Student: The target is a bacterial RidA family protein, with this sequence: MTIEGPRSILVSGAPRPIGAYSQAVVTAPGARLVFTAGQIGLDPKTGEVVPGGVGEETGQALRNVAAVLAGASLSLADVVKATVFLADMGDFQAMNEVYGRHFPESPPARSTIAAAGLPRGARVEIEVVAAAPGA

The starting minibinder is: SREYYRRKYEKALAHFEKFLKEYRAEKAKDPNSAKARDLRDVLLDKIVTIAKYLLYFLDDEEKRRAIVASLAEQIA

Predicted structure:
Amino acid sequence: MTIEGPRSILVSGAPRPIGAYSQAVVTAPGARLVFTAGQIGLDPKTGEVVPGGVGEETGQALRNVAAVLAGASLSLADVVKATVFLADMGDFQAMNEVYGRHFPESPPARSTIAAAGLPRGARVEIEVVAAAPGA
Amino acid sequence: SREYYRRKYEKALAHFEKFLKEYRAEKAKDPNSAKARDLRDVLLDKIVTIAKYLLYFLDDEEKRRAIVASLAEQIA
């Protein structure tokens, strides 16, 4: 069987995931990688951070990531690693509820940390690595 | 392989149908809710994913376009 896309890793020797992430993701040999800049919940039409709190900002940040990936003919399904920066770790559950809807059962590997501050006073910033089959 | 992308398509379609049901239920409750808008965004991204997978295993362009159009119509 030829492995043509990314594969999630689950091992018993590490803590079992308790959320929307994989312990690790292995790319196919020769995969082309796309690294995005971090995205905050900035509405591309208005240039302003969307109102409504961290949930709304998470949705918009992921939409912005998806738009960037579409420029490389990829979608959120191709994401292998995500890094989520929060203004406040207390926002984790609200962020995670929205985030989890955007990723299938084999979610990317993920790190989530609280930062001292984010651009434009944003509540969340997300950057990803996506993988596609090589040429 | 073509079979790999066929399986990916089938899984993506199953997820689309699950989220579509959830979207329709949420829209019926509150058509302007943030959750409904978010679910619509999820569905739109899954259509992009499905269209991509179809390219790898389904050579008939007219059939690919019909599938994608049908999915888009379901979330309109």
């Amino acid at each position: 069987m030829t492995i043509e896309g990314p594969r999630s890793i689950l091992v018993s020797g590490a803590p079992r995931p308790i959320g929307a992430y994989s312990q690790a993701v292995v790319t196919a040999p020769g995969a082309r990688l796309v690294f995005t800049a971090g995205q905050i919940g900035l509405d591309p039409k208005t240039g302003e951070v969307v109102p409504g709190g961290v949930g709304e900002e998470t949705g918009q940040a992921l939409r912005n990531v998806a738009a960037v990936l579409a420029g490389a003919s990829l979608s959120l399904a191709d994401v292998v690693k995500a890094t989520v920066f929060l203004a406040d770790m207390g926002d984790f559950q609200a962020m995670n509820e929205v985030y989890g809807r955007h990723f299938p059962e084999s979610p990317p590997a993920r790190s989530t940390i609280a930062a001292a501050g984010l651009p434009r006073g944003a509540r969340v910033e997300i950057e990803v690595v996506a993988a596609a089959p090589g040429a | 392989s073509r079979e790999y992308y066929r399986r990916k398509y089938e899984k993506a379609l199953a997820h689309f149908e699950k989220f579509l049901k959830e979207y329709r239920a949420e829209k019926a409750k509150d058509p302007n809710s943030a959750k409904a808008r978010d679910l619509r965004d999820v569905l739109l991204d899954k259509i992009v994913t499905i269209a991509k997978y179809l390219l790898y295993f389904l050579d008939d362009e007219e059939k690919r376009r019909a599938i994608v159009a049908s999915l888009a119509e379901q979330i309109a």

Tutor: Every structure and outcome here reflects a model's prediction about the interface, not an experimental measurement.

Student: What does Tyr4Ile/Leu39Ser do to the binder?

Tutor: The pair is predicted to be harmful. In the starting design, Tyr4 on the binder's first helix rests against target Gly5, while Leu39 on the second helix grazes target Arg101. The mutant cannot be placed reliably on the target, so its contacts are unknown and neither change can be singled out. The start remains the parent sequence.

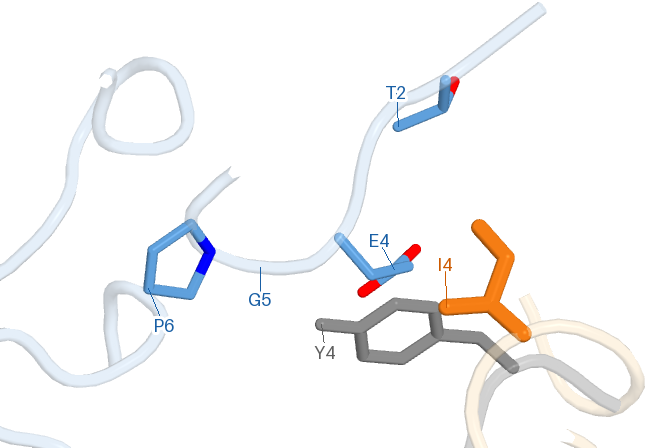
Tyr4Ile near target Thr2, Glu4, Gly5 and Pro6, with the old side chain gray, the new one orange and target residues blue. The close-ups each come from a single predicted structure, whose polar contacts are dashed; a bond that most other predictions lack is treated as absent in the text.

Student: And Tyr4Trp/Thr49Ile?

Tutor: Predicted affinity falls, again with no dependable binding arrangement. Tryptophan keeps position 4 aromatic but enlarges it. Isoleucine removes the hydroxyl through which binder Thr49, lying against target Ala77, hydrogen-bonds to target Ser75. Either change could be responsible, and both are dropped.

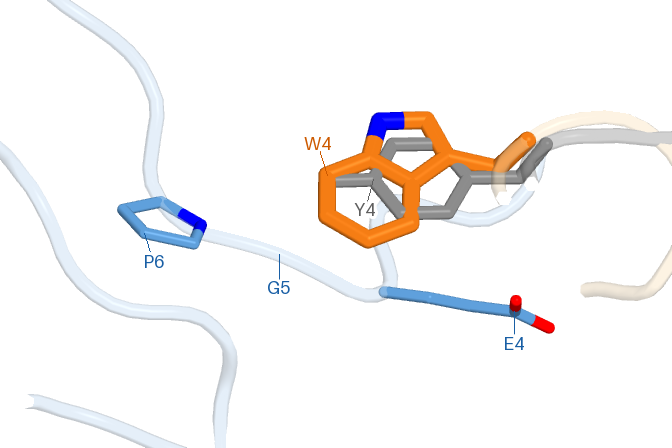
Tyr4Trp, laid onto the earlier design's pose, near target Glu4, Gly5 and Pro6.

Student: What about Phe19Ala, in the first helix?

Tutor: That is predicted to be helpful, and it joins the parent sequence. Binder Phe19 only brushes target Arg101, and alanine makes no lasting contact with the target. Removing a bulky ring might let the helices settle differently, but the contacts do not explain the gain.

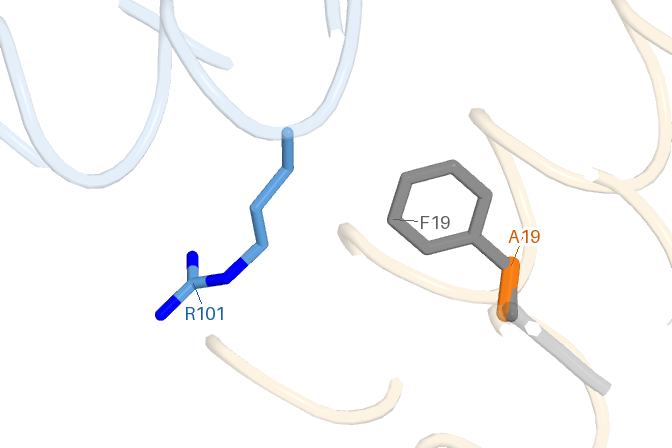
Phe19Ala with target Arg101.

Student: How does Tyr5Trp/Lys52Asn fare?

Tutor: The modelled interaction gets stronger, so both changes are carried forward. Binder Tyr5 hardly reaches target Glu4 and Pro133, whereas the larger tryptophan lies against target Ala132 and Pro133, a nonpolar surface suited to a broad ring. Position 52, in the second helix, trades a salt bridge with target Asp78 for a hydrogen bond to the backbone of target Ser73.

The binder also shifts. Its Ser1, Tyr4 and Lys8 gain contacts with target Glu4, Pro133 and Ala77 respectively, while its His15 leaves target Glu105 and its Asp45 loses a hydrogen bond to target Leu76. The credit cannot be divided between the changes.

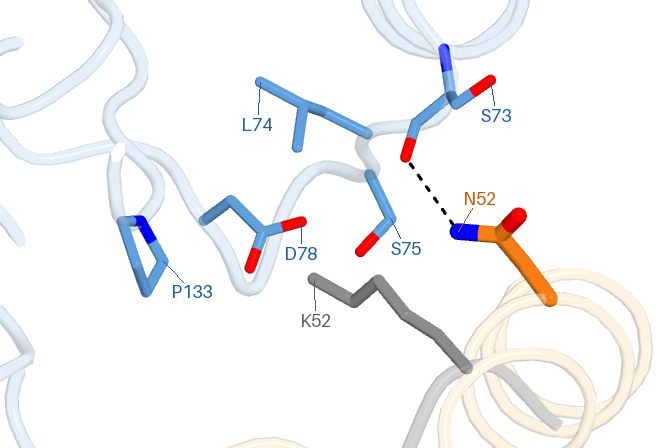
Lys52Asn with target Ser73, Leu74, Ser75, Asp78 and Pro133.

Student: What happens with Val42Gln?

Tutor: Predicted affinity falls sharply, and the change is discarded. Val42, on the binder's second helix, nestles against target Arg101 and His102. With glutamine, the model finds no trustworthy placement for the binder. A compact nonpolar group probably fits against those side chains better than a longer, polar one.

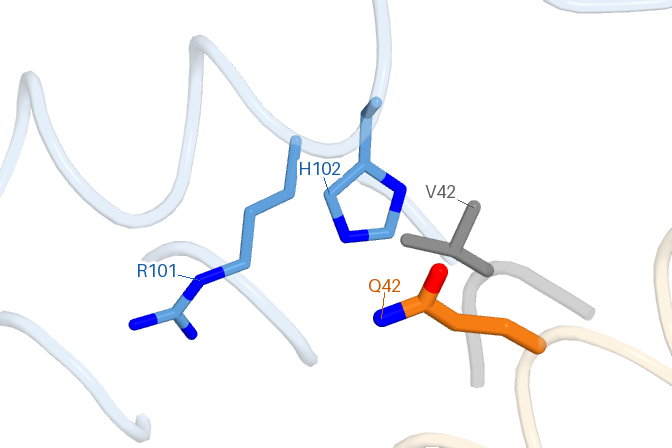
Val42Gln with target Arg101 and His102.

Student: What if position 52 changes again, with Asn52Leu?

Tutor: The modelled interaction gets much stronger, and leucine enters the parent sequence. It gives up asparagine's hydrogen bond to the target Ser73 backbone and settles against target Ala70. Covering that small hydrophobic patch seems to be worth more than a polar bond for which water competes. The gain comes even though binder Asp38 loses its salt bridge with target Arg101.

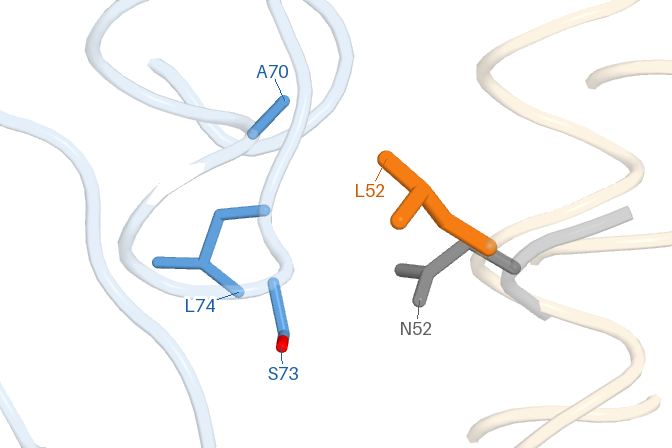
Asn52Leu with target Ala70, Ser73 and Leu74.

Student: And Tyr56Trp, a turn further along that helix?

Tutor: It is predicted to be harmful, so tyrosine stays. Binder Tyr56 hydrogen-bonds to the backbone of target Ser73, a residue that tryptophan only skims. The tyrosine hydroxyl is probably well positioned, and the bigger ring offers no real packing in exchange, although the bridge from binder Asp38 to target Arg101 returns.

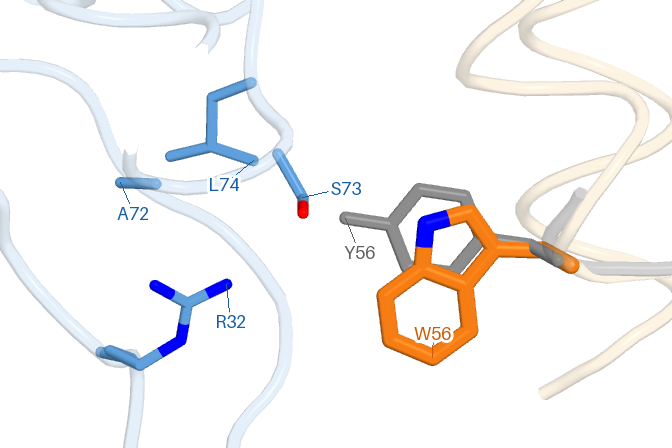
Tyr56Trp with target Arg32, Ala72, Ser73 and Leu74.

Student: What does Tyr53Arg do?

Tutor: Predicted affinity falls, and the parent sequence stands. Tyr53, on the binder's second helix, hydrogen-bonds to target Ser75 and Asp78 and leans on the latter. Arginine replaces this with a salt bridge to Asp78, and the binder moves. Its His15 and Asp38 pick up target Glu105 and Val98, but its Tyr4, Trp5 and Lys8 lose their hold on target Pro133, Ala132 and Ala77 respectively. Matching the charge apparently cannot replace tyrosine's fit.

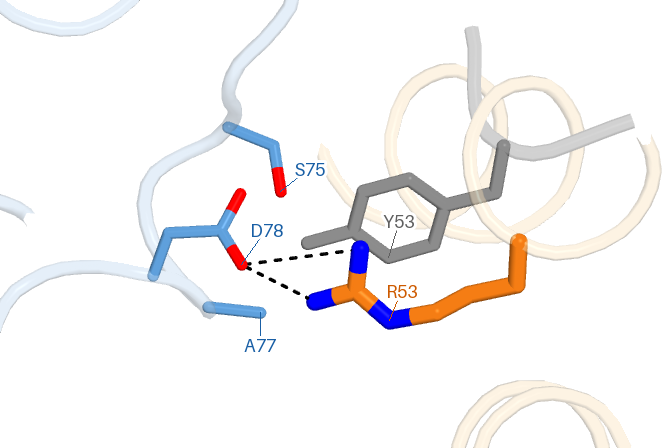
Tyr53Arg with target Ser75, Ala77 and Asp78.

Student: How about Lys46Arg, in the same helix?

Tutor: The modelled interaction gets weaker, so lysine is kept. Binder Lys46 scarcely meets target Ala77, while arginine hydrogen-bonds to the backbone of target Arg101 and lies against target Pro104. Binder Asp38 also engages Arg101 again. However, binder His15 loses its own bond to that backbone and its contact with target His102. Arginine may simply be displacing a better partner.

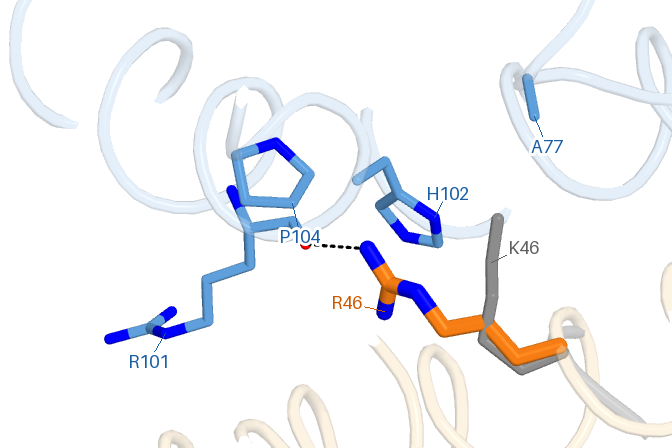
Lys46Arg with target Ala77, Arg101, His102 and Pro104.

Student: What is the outcome for Tyr4Met?

Tutor: It is predicted to be very harmful and is not kept. In the parent sequence, the binder's Tyr4 ring spans target Glu4, Gly5 and Pro133, and methionine retains only Glu4. The binder shifts and makes contacts elsewhere, but its Ser1 loses its hydrogen bonds to target Glu4 and its Trp5 leaves target Ala132. This suggests that tyrosine's shape helps seat the start of the helix.

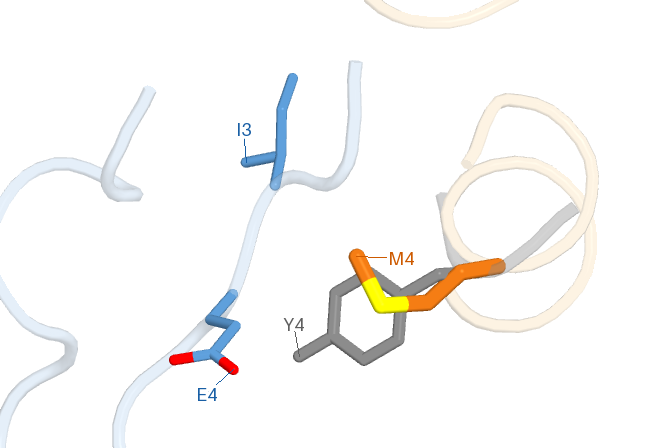
Tyr4Met, with the old binder laid onto the new pose, near target Ile3 and Glu4.

Student: And Trp5Tyr/Lys8Gln?

Tutor: A large drop in predicted affinity rules this mutant out. Binder Trp5 covers target Leu74, Ala132 and Pro133, while tyrosine makes only glancing contact with Ala132 and Pro133. Binder Lys8 hydrogen-bonds to the target Ala77 backbone and pairs with target Asp78, and neutral glutamine does neither. Binder Leu52 also comes away from target Ala70, and binder His15 from target Arg101 and His102. Both changes plausibly contribute, but their shares are unknown.

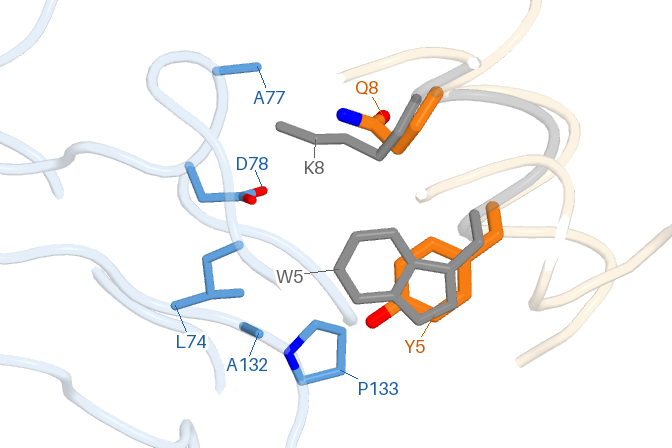
Trp5Tyr/Lys8Gln with target Leu74, Ala77, Asp78, Ala132 and Pro133.

Student: What comes of His15Leu/Val42Glu?

Tutor: The modelled interaction gets much weaker, and neither change is kept. Leucine on the binder's first helix touches target Pro104 and Glu105, but cannot make histidine's hydrogen bond to the target Arg101 backbone, and it leaves target His102. Glutamate forms a salt bridge with Arg101 in place of valine's snug fit against Arg101 and His102. Binder Arg37 also loses its bridge to target Glu56. The result agrees with Val42Gln in suggesting that position 42 dislikes long polar groups, though His15Leu may share the blame.

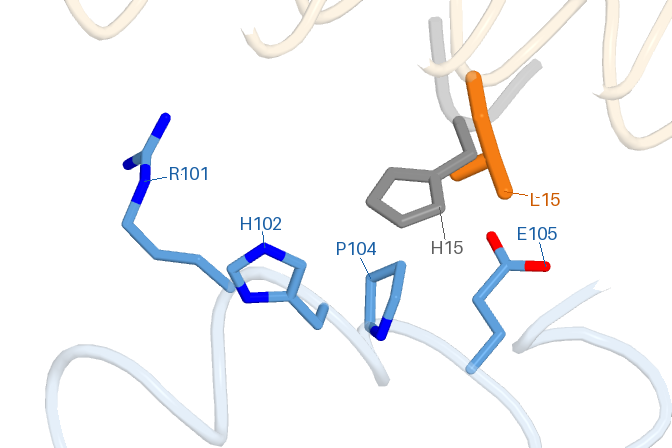
His15Leu with target Arg101, His102, Pro104 and Glu105.

Student: What about Tyr4Glu?

Tutor: Predicted affinity falls steeply, so the parent sequence is unchanged. Glutamate abandons tyrosine's site and only grazes target Thr2 and Ile3. As the binder shifts, its Trp5 moves from target Ala132 toward target Ile3, and its Ser1 lets go of target Glu4. As with methionine, losing the ring is a likely cause, and a negative charge near target Glu4 may add to it.

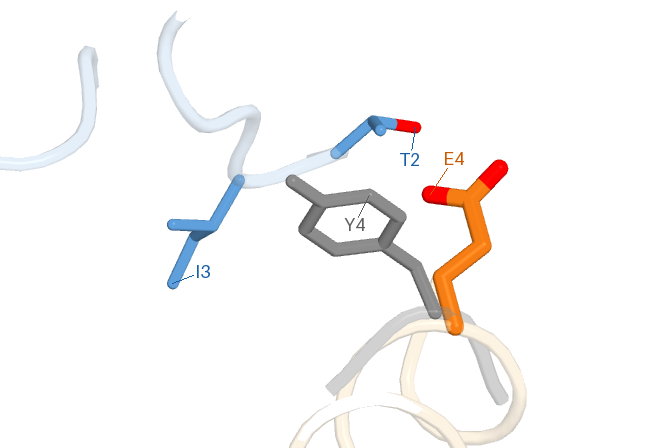
Tyr4Glu, with the old binder laid onto the new pose, near target Thr2 and Ile3.

Student: How does Tyr53His compare with the parent sequence?

Tutor: It is predicted to be strongly harmful and is set aside. Histidine is aromatic and can form hydrogen bonds, but it is shorter than tyrosine and makes only faint contact with target Ser75, Ala77 and Asp78. Binder Thr49 gains a bond to Ser75, without rescuing the mutant. Together with the arginine result, this suggests that the site needs tyrosine's combination of ring, reach and hydroxyl.

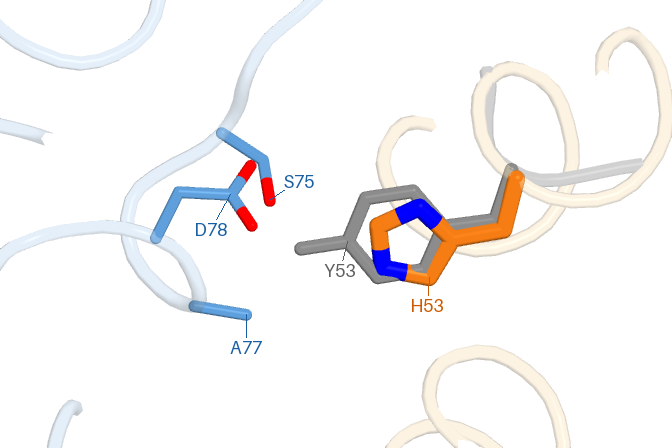
Tyr53His with target Ser75, Ala77 and Asp78.

Student: And Ala36Val?

Tutor: That is predicted to be harmless, leaving the modelled interaction about the same. Neither residue at this spot on the binder's second helix has a consistent contact with the target, which probably explains the tolerance. A salt bridge appears between binder Glu22 and target Arg101, with no clear benefit, so alanine stays.

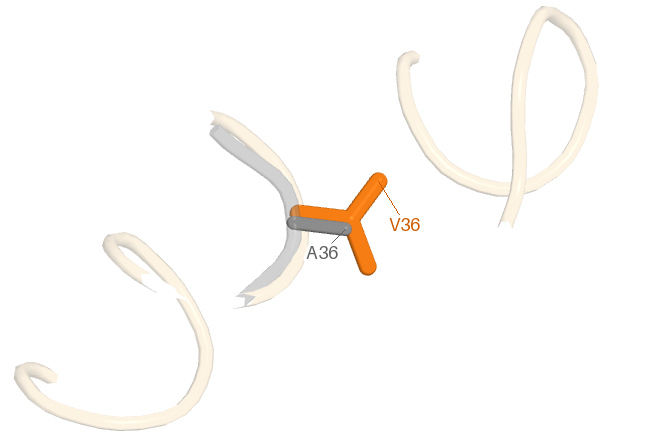
Ala36Val, with no target residue close enough to be drawn.

Student: What does Asp45Asn do?

Tutor: The modelled interaction gets weaker, so it is not adopted. Asp45, on the binder's second helix, sits loosely by target Ala66, Leu76 and His102. Neutral asparagine gains a hydrogen bond to His102, and binder Asp38 bridges to target Arg101, but binder His15 loses contact with His102. As with Lys46Arg, disturbing His15 may be the cost, though the contacts leave this uncertain.

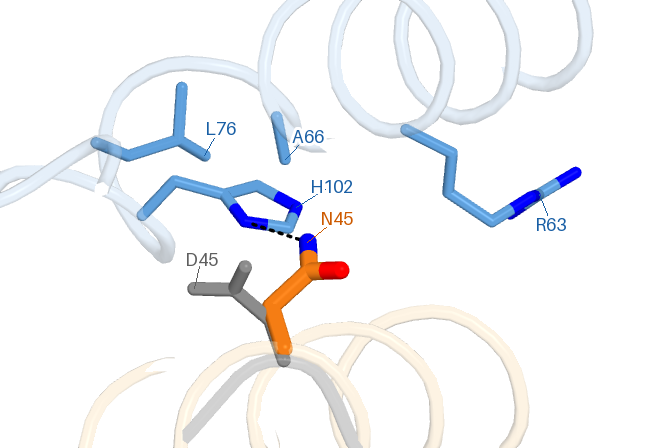
Asp45Asn with target Arg63, Ala66, Leu76 and His102.

Student: What happens with Tyr4Arg?

Tutor: Predicted affinity falls a long way, and the change is rejected. A positive charge might seem suited to target Glu4, but with tyrosine gone from target Glu4, Gly5 and Pro133, the model cannot settle on a binding arrangement. Neutral, negative and positive replacements all fare badly, which points to tyrosine's shape more than to charge.

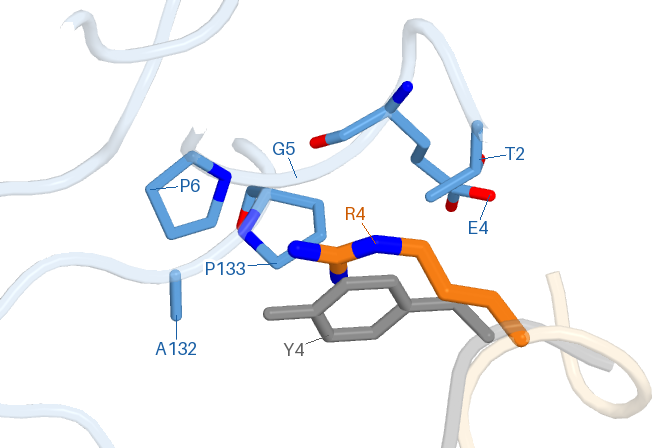
Tyr4Arg, laid onto the earlier design's pose, near target Thr2, Glu4, Gly5, Pro6, Ala132 and Pro133.

Student: Which design is best overall?

Tutor: The one carrying Tyr5Trp/Phe19Ala/Lys52Leu. Its predicted affinity is far above the start's, and its interface is modelled with confidence. Its sequence is: SREYWRRKYEKALAHFEKALKEYRAEKAKDPNSAKARDLRDVLLDKIVTIALYLLYFLDDEEKRRAIVASLAEQIA

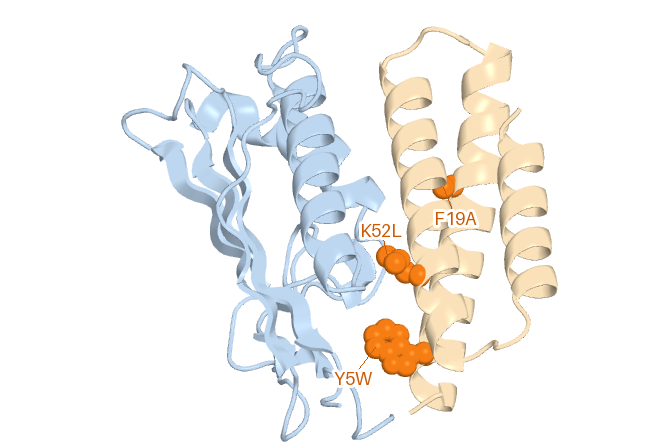
The final complex, with the target pale blue, the binder pale orange and side chains that differ from the start as orange spheres.

Student: So what does this target want from a binder?

Tutor: On the binder's first helix, the predictions favor Tyr4 against target Glu4, Gly5 and Pro133, and His15 bonding to the target Arg101 backbone. They also favor Trp5 over target Leu74, Ala132 and Pro133, and Lys8 beside target Asp78, though positions 5, 8 and 15 are only changed in pairs. Position 19 does better with alanine than phenylalanine.

On the second helix, they favor compact, nonpolar Val42 against target Arg101 and His102, hydrophobic Leu52 on target Ala70, and tyrosines at 53 and 56 bonding to the target loop around Ser73 and Ser75, with Tyr53 also holding Asp78. Binder Arg37 and Asp41 supply salt bridges to target Glu56 and Arg63, though neither is varied.

The predictions argue against replacing the tyrosines at 4, 53 and 56, putting long polar groups at 42, or adding bonds from 45 and 46 at His15's expense. A new salt bridge is no guarantee either: the one between binder Asp38 and target Arg101 keeps reappearing in mutants predicted to bind more weakly.